Reading the interface between a minibinder and an acyl carrier protein

The target was an acyl carrier protein from Planctomycetota, a member of a family of small proteins that ferry growing acyl chains between enzymes. Its site was a largely acidic surface of helices and adjoining loops, with a few hydrophobic side chains among the charges.

Target sequence: MEATRVSDENLEEGVIAIVSDQLNVPVEEITKESSFIDDLKADSLDLVELVMEFEDRFEVTIPDEDYEKIKTVGDAISYIKEKSGNA

Starting binder, 92 residues in three helices: SREERELLRLIEERAREMEEYIEYLRRNYLNPREYERVRRSHGRLVNRLTRIVRERGGRSFEEKREYIIETFRAFGRALYEVFVLKAILRAQ

The predicted pose of the binder on its target:
């Protein structure tokens, strides 16, 4: 059974799906290296909306001071893993 | 509950303040398409906060209260950065 690996892939797929939907970018054009601002062309309003969707979907809280930590899709995945209680 | 009503009142107060700011932006910085985007985003924000207030379990009263305040603050800052700061830089 590969529950841990499947859980990690479900989290990543979930984050990528949210980003794809909110920014109207095909999922195949999104990687963990994709920068929200530089690569995906999100502005600050897009980022607020993305964060709210992450908080709702994954039941986490992302304080305003932590927004600077979330610059790439990979950053978002790592932050959510850390805060979701999957120790 | 009393706590729930207090949090809903906070959302209403902050939403009213934000609507005043959005009207200022409409008159000074936003074209019609940008205005519709901002109105839609604000509406989604308010609806989401209202849903969170009504959730049983999870966040405490204090956590919900702080989340409401911080979310409106982040939203207002984003509006400034996207529409006001950009316009200032483009003004020459």
């Amino acid at each position: 059974m590969e529950a841990t690996r499947v859980s990690d892939e479900n989290l990543e797929e979930g984050v990528i799906a949210i980003v794809s939907d909110q920014l109207n970018v095909p999922v195949e054009e999104i990687t963990k290296e994709s920068s929200f601002i530089d690569d995906l062309k999100a502005d600050s309003l897009d980022l607020v909306e993305l964060v709210m969707e992450f908080e709702d979907r994954f039941e986490v809280t992302i304080p305003d001071e932590d927004y600077e930590k979330i610059k790439t899709v990979g950053d978002a995945i790592s932050y959510i893993k850390e805060k979701s209680g999957n120790a | 509950s009393r706590e729930e009503r207090e949090l809903l009142r906070l959302i209403e107060e902050r939403a009213r303040e934000m609507e005043e700011y959005i009207e200022y932006l409409r008159r000074n910085y936003l074209n019609p398409r940008e205005y519709e985007r901002v109105r839609r985003s604000h509406g989604r924000l308010v609806n989401r906060l209202t849903r969170i207030v009504r959730e049983r379990g999870g966040r405490s009263f204090e956590e919900k209260r702080e989340y409401i305040i911080e979310t409106f603050r982040a939203f207002g800052r984003a509006l400034y950065e996207v529409f006001v700061l950009k316009a200032i830089l483009r003004a020459q």

Binder helices 2 and 3 lay across target S44, L45 and M52, while binder arginines paired with target D43, D46, E53, D56 and D64. All structures and outcomes here were computed, not measured. Each variant was made from the current lead, the best design up to that point, and compared with it.

The first variant combined R73K and L79W in helix 3. R73 had no stable partner, and L79 rested against target L45. The pair was predicted to be deleterious and was dropped. W79 still met target L45 and binder F75 gained target V48 and M52, but binder L45 left target M52 and binder R48 lost its salt bridge to target D56. The bulky indole may have shifted the fit at the expense of helix 2.

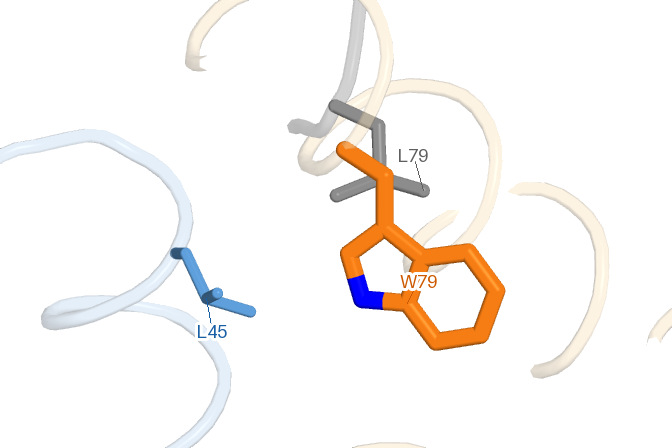
L79W beside target L45, with the old side chain gray, the new one orange and target residues blue. Dashes in these pictures mark polar contacts in a single prediction; only those that persist from model to model count as bonds in the text.

Next came R51K in helix 2 and F75L in helix 3. R51 had formed a salt bridge with target D56, and F75 had leaned on target L45. The result was predicted to be neutral, so the starting design stayed. K51 held no lasting contact and L75 only grazed target L45, suggesting that neither original contact was essential when charge and hydrophobic character were conserved.

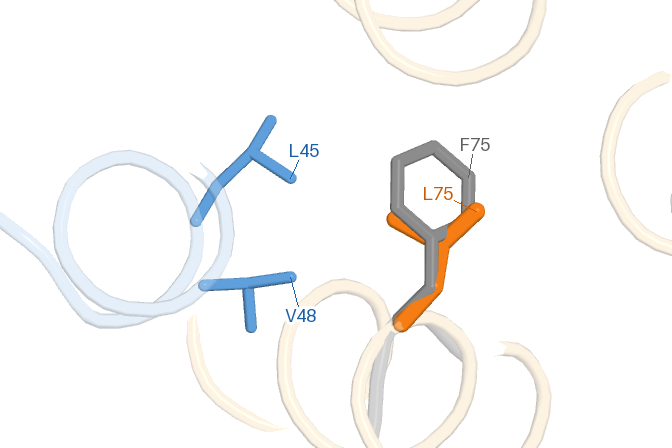
F75L with target L45 and V48.

A78N and E81N altered neighboring turns of helix 3, where A78 sat against target S44 and L45, and E81 hydrogen-bonded to that same serine. This variant was far inferior by the score, and no reliable binding pose emerged. Asparagine was perhaps too large and polar for the space of a methyl group, although the loss of the glutamate could also have mattered.

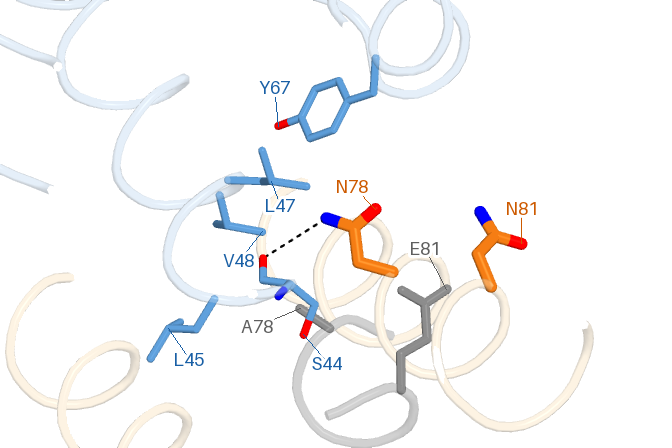
A78N and E81N among target S44, L45, L47, V48 and Y67.

E17R in helix 1 and R73D in helix 3 reversed the charges of residues with no consistent target contact. The swaps were computed to be neutral and were not kept. Neither new side chain engaged the target, which probably explains the tolerance. Binder E70 no longer lay near the like charge of target D64, with no evident benefit.

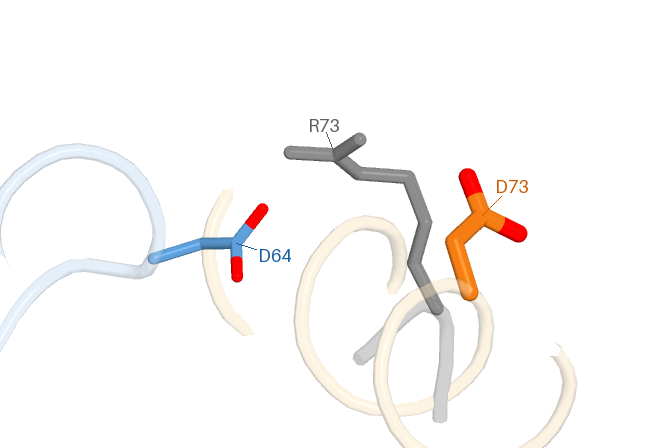
R73D and target D64.

R37M was paired with R59S. In helix 2, R37 had bridged target D43 and D46 while touching target L45, and in the following loop R59 had hydrogen-bonded to target T61. The variant was computed to be strongly unfavorable, and the binder could not be placed with confidence. Methionine cannot form salt bridges, a plausible cause, though the loop swap was not tested separately.

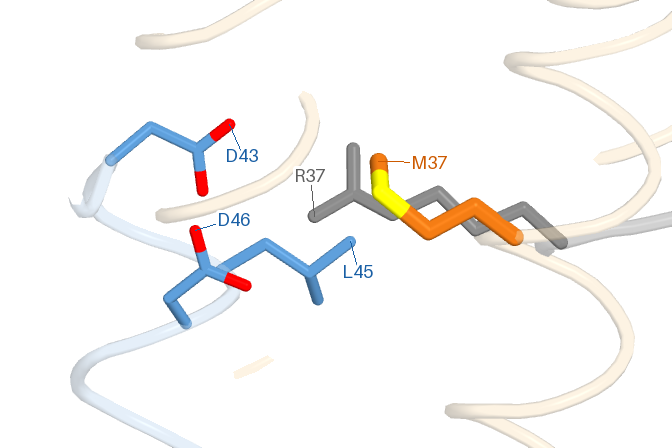
R37M with target D43, L45 and D46.

Y67V and A78L both lay in helix 3. Binder Y67 had rested on target E55 and hydrogen-bonded to it, while A78 met target S44 and L45. Together they were predicted to be highly deleterious, leaving the arrangement of the complex uncertain. Valine lacks the reach and hydroxyl of tyrosine, and leucine may have crowded a close approach between the chains.

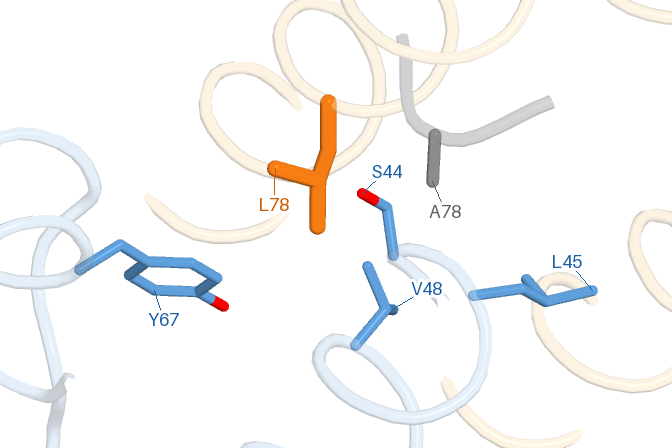
A78L with target S44, L45, V48 and Y67.

R37L and R44N replaced helix 2 arginines, the former paired with target D43 and D46 and the latter with target E53. By the score this variant was markedly inferior, and it had no dependable pose. Removing positive charge from the face opposite an acidic surface was the likely cost, though each swap's share was unknown.

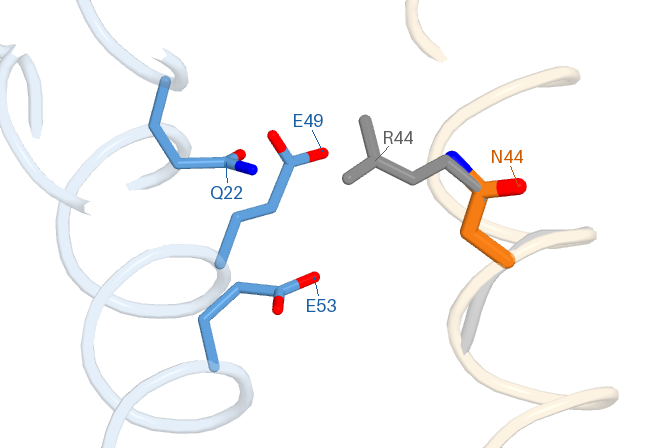
R44N with target Q22, E49 and E53, the variant laid onto the earlier design's pose.

S41A and R48H also fell in helix 2. S41 had touched target L45 and hydrogen-bonded to target E49, and R48 had lain over target M52 while forming a salt bridge with target D56. The pair was predicted to be strongly beneficial and became the current lead. A41 nestled against target L45 and E49. H48 contacted target M52, E55 and D56, hydrogen-bonding to both acids, and binder E70 no longer sat close to target D64. Alanine favors helices and may have suited the neighboring leucine, while the compact imidazole seemed to combine packing with polar bonds. Neither swap could be credited alone.

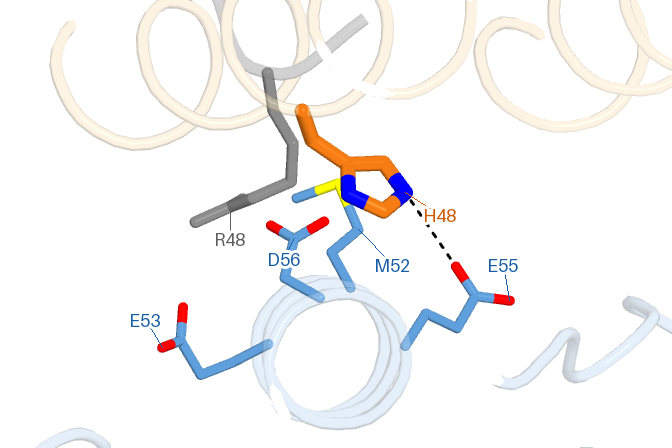
R48H with target M52, E53, E55 and D56.

On this background, E70S and K86P changed helix 3 residues that had no regular partner on the target. They were predicted to be neutral and were not carried forward. S70 hydrogen-bonded to the backbone and side chain of target D64, and binder R73 gained a salt bridge to it, while P86 made no stable contact. Either the added bonds were worth little, or proline, which disturbs helices, offset them.

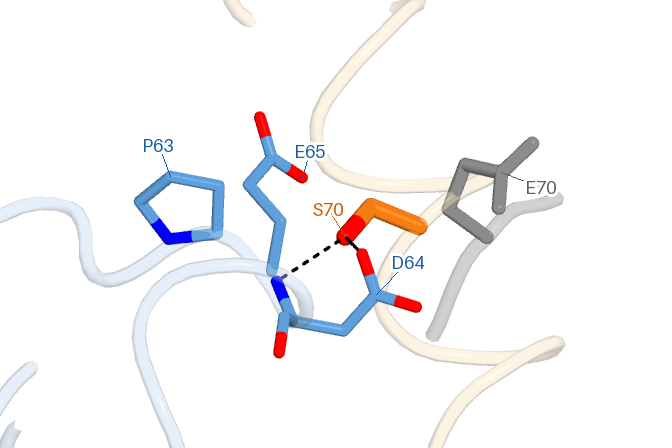
E70S with target P63, D64 and E65.

N47D came with the reversion H48R in helix 2. N47 had not engaged the target, whereas H48 met target M52, E55 and D56. The variant was inferior by the score. R48 kept only target M52, and D47 found no partner. Binder E55 came near the like-charged target D56, binder A41 lost target E49, and binder A78 lost target L45. Histidine probably seated the helix better, although the added negative charge may have contributed.

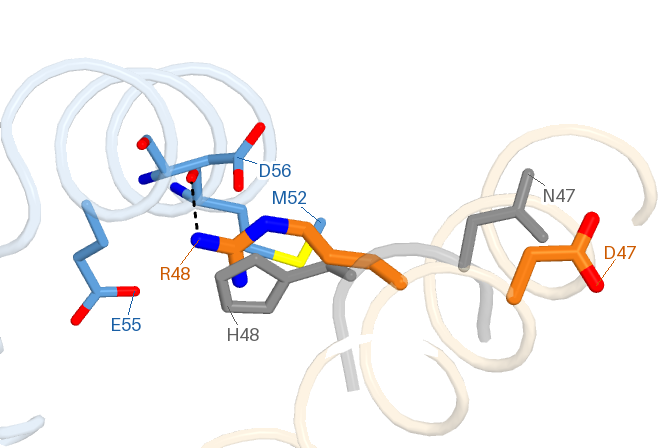
H48R and N47D with target M52, E55 and D56.

H48F and A78E changed both contact helices, replacing the histidine bonded to target E55 and D56 and the alanine beside target S44 and L45. They were computed to be very unfavorable. The binder adopted a different pose, with F48 against target S44, L47 and Y67, and E78 near the like charge of target E49. Phenylalanine cannot make histidine's hydrogen bonds, and glutamate probably fitted the alanine's space poorly, so either could have displaced the binder.

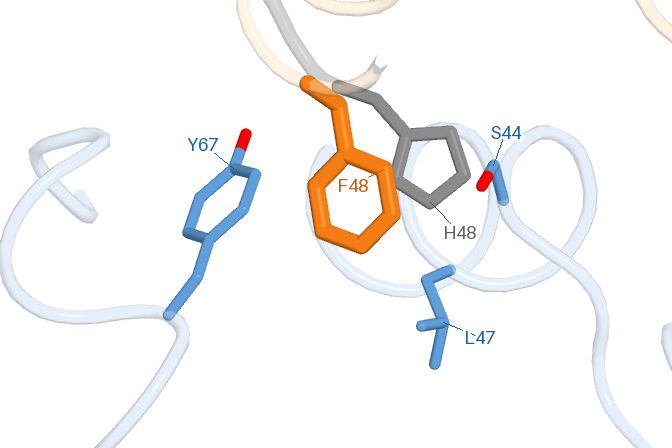
H48F with target S44, L47 and Y67, the old binder laid onto the new pose.

Another variant joined H48M, at the contact with target M52, E55 and D56, to F75D, at a contact with target L45. It was predicted to be severely deleterious and gave no trustworthy pose. Methionine lacks the imidazole's polar nitrogens, and aspartate would have brought charge against a leucine. The earlier tolerance of F75L suggested that binder position 75 needed hydrophobicity more than a ring.

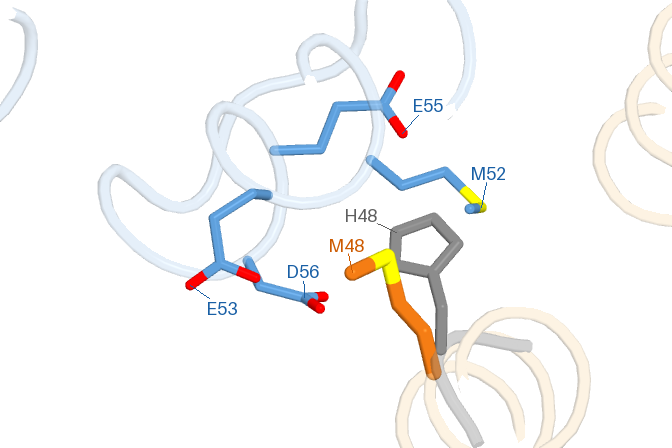
H48M with target M52, E53, E55 and D56, the variant superposed on the earlier design's pose.

E81T and V82Y lay late in helix 3, where E81 hydrogen-bonded to target S44 and V82 touched target D43 and S44. The variant was far inferior by the score. T81 lost contact, and Y82 met only target D43. Binder A78 gained a backbone hydrogen bond to target S44 but left target L45. A shortened side chain beside an enlarged one may have changed how the helix sat.

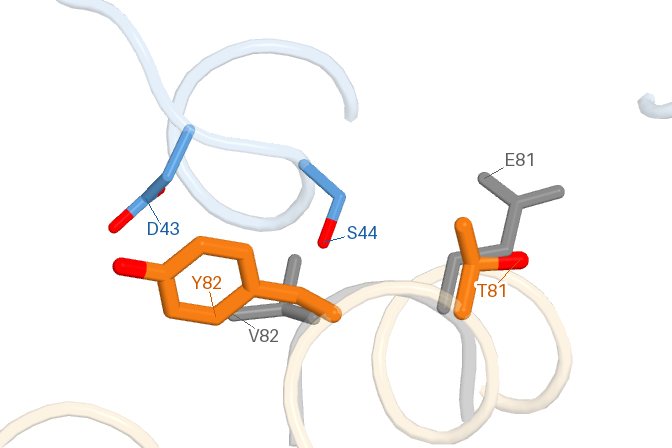
V82Y and E81T with target D43 and S44, the old binder laid onto the new pose.

R37F and A78Y put aromatic rings in place of the arginine bridging target D43 and D46 and the alanine facing target S44 and L45. The swaps were computed to be highly unfavorable, and no convincing complex was modelled. Lost charge pairing and crowding were both plausible, in keeping with earlier variants at these positions.

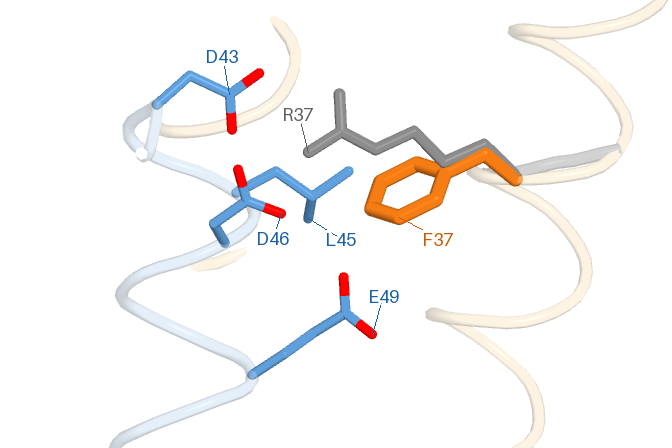
R37F with target D43, L45, D46 and E49, the variant laid onto the earlier design's pose.

A78Y was then combined with R44V. In the current lead, R44 hydrogen-bonded to target Q22 and paired with target E49, while A78 still adjoined target S44 and L45. This combination was predicted to be strongly deleterious, with the binder's placement unresolved. The tyrosine shared with the previous variant was a suspect, but valine could not have supplied the arginine's polar bonds either.

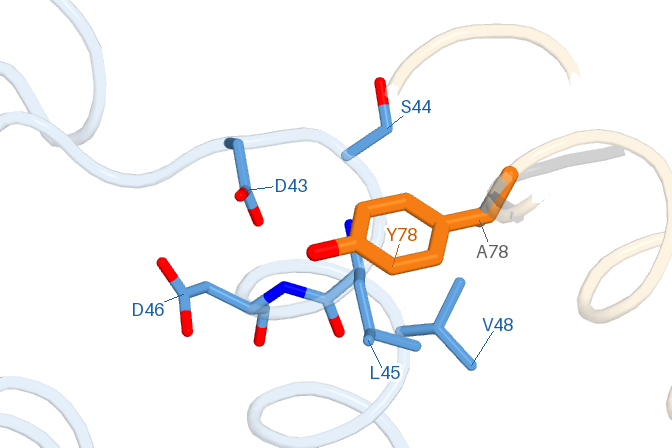
A78Y with target D43, S44, L45, D46 and V48, the variant superposed on the earlier design's pose.

R77Q and A78L changed adjacent helix 3 residues, the first salt-bridged to target D64 and the second set against target S44 and L45. The score rated the variant greatly inferior, and its pose was unreliable. Leucine had now fared poorly with different companions, hinting that even hydrophobic bulk did not fit here, although the lost charge could also have counted.

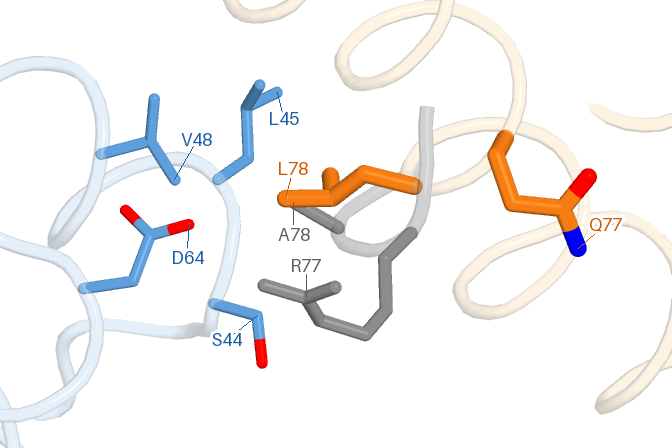
A78L and R77Q with target S44, L45, V48 and D64.

R44Y in helix 2 was tried with F83Q in helix 3. R44 had bonded to target Q22 and E49, and F83 had only brushed target L45. The pair was computed to be markedly unfavorable. Y44 lay on target M52 and E53 and hydrogen-bonded to target D56, Q83 had no lasting partner, and binder V82 lost target D43 and S44. The tyrosine's contacts apparently could not make up for the missing salt bridge and looser helix 3 packing.

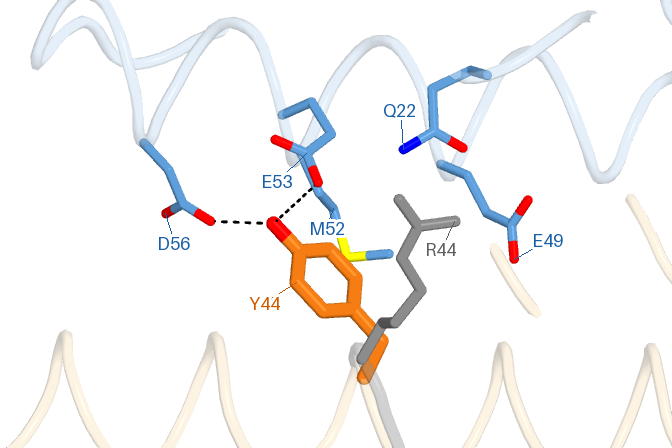
R44Y with target Q22, E49, M52, E53 and D56.

A41D and H48R revisited helix 2, where A41 touched target L45 and E49, and H48 met target M52, E55 and D56. They were predicted to be very deleterious. R48 regained its original contacts, including the salt bridge to target D56, but D41 pressed against target E49 and binder R44 lost its bond to target Q22. Repulsion between the carboxylates probably explained why the setback exceeded that of the earlier variant containing H48R.

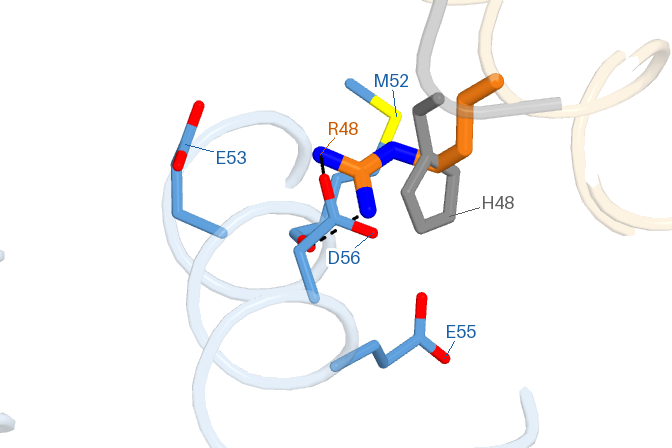
H48R with target M52, E53, E55 and D56.

R59L in the loop was combined with E70S in helix 3. R59 had hydrogen-bonded to target T61, and E70 had no stable contact. The variant was superior by the score and became the current lead. L59 only skimmed target T61, and S70 again bonded to the backbone and side chain of target D64. Binder R56 now rested on target E59 and hydrogen-bonded to the backbones of target E55 and V60. Since E70S had been neutral alongside K86P, the new loop contacts may have supplied the gain, but neither swap was isolated.

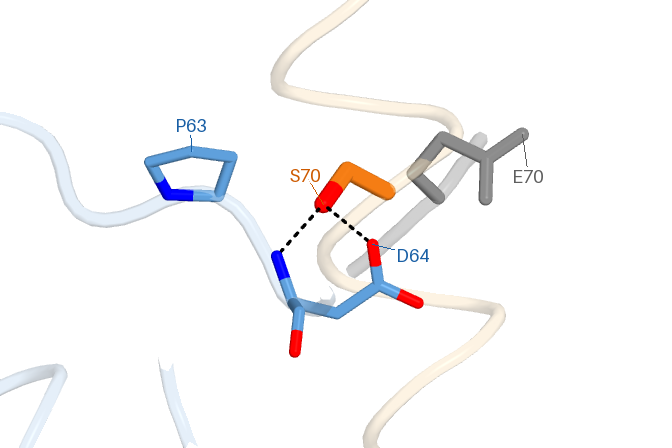
E70S with target P63 and D64.

That variant, carrying S41A, R48H, R59L and E70S, was the best overall. It was far superior to the start by the score, and its interface was predicted with confidence.

Final sequence: SREERELLRLIEERAREMEEYIEYLRRNYLNPREYERVRRAHGRLVNHLTRIVRERGGLSFEEKREYIISTFRAFGRALYEVFVLKAILRAQ

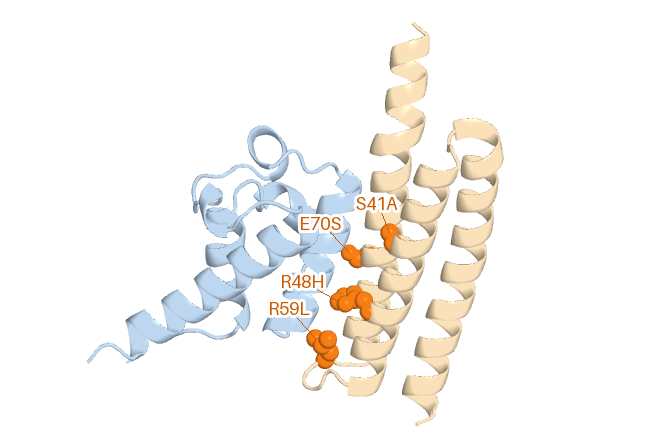
The whole final complex, with the target pale blue, the binder pale orange and side chains that differ from the start as orange spheres.

Because the swaps came in pairs, the preferences of single positions remained inferences. Overall, the predictions favored close hydrophobic packing around target L45 and M52, bordered by positive and polar groups for the acids. On binder helix 2, this meant R37 for target D43 and D46, R44 for target Q22, E49 and E53, a small uncharged residue at 41, and histidine at 48 for target M52, E55 and D56. On binder helix 3, it meant alanine at 78, hydrophobic residues at 75 and 79, and E81 and a compact V82 beside target S44. The best design also reached target D64 through binder S70, R73 and R77, and the target backbone through binder R56, with leucine nearby at 59.

The predictions disfavored binders that gave up arginine at 37 or 44, placed an acid at 41, 75 or 78, or carried a large aromatic ring at 79 or 82. Every variant that enlarged binder A78 fell far behind, whether the replacement was polar, charged, aliphatic or aromatic, so the predictions favored keeping that position small.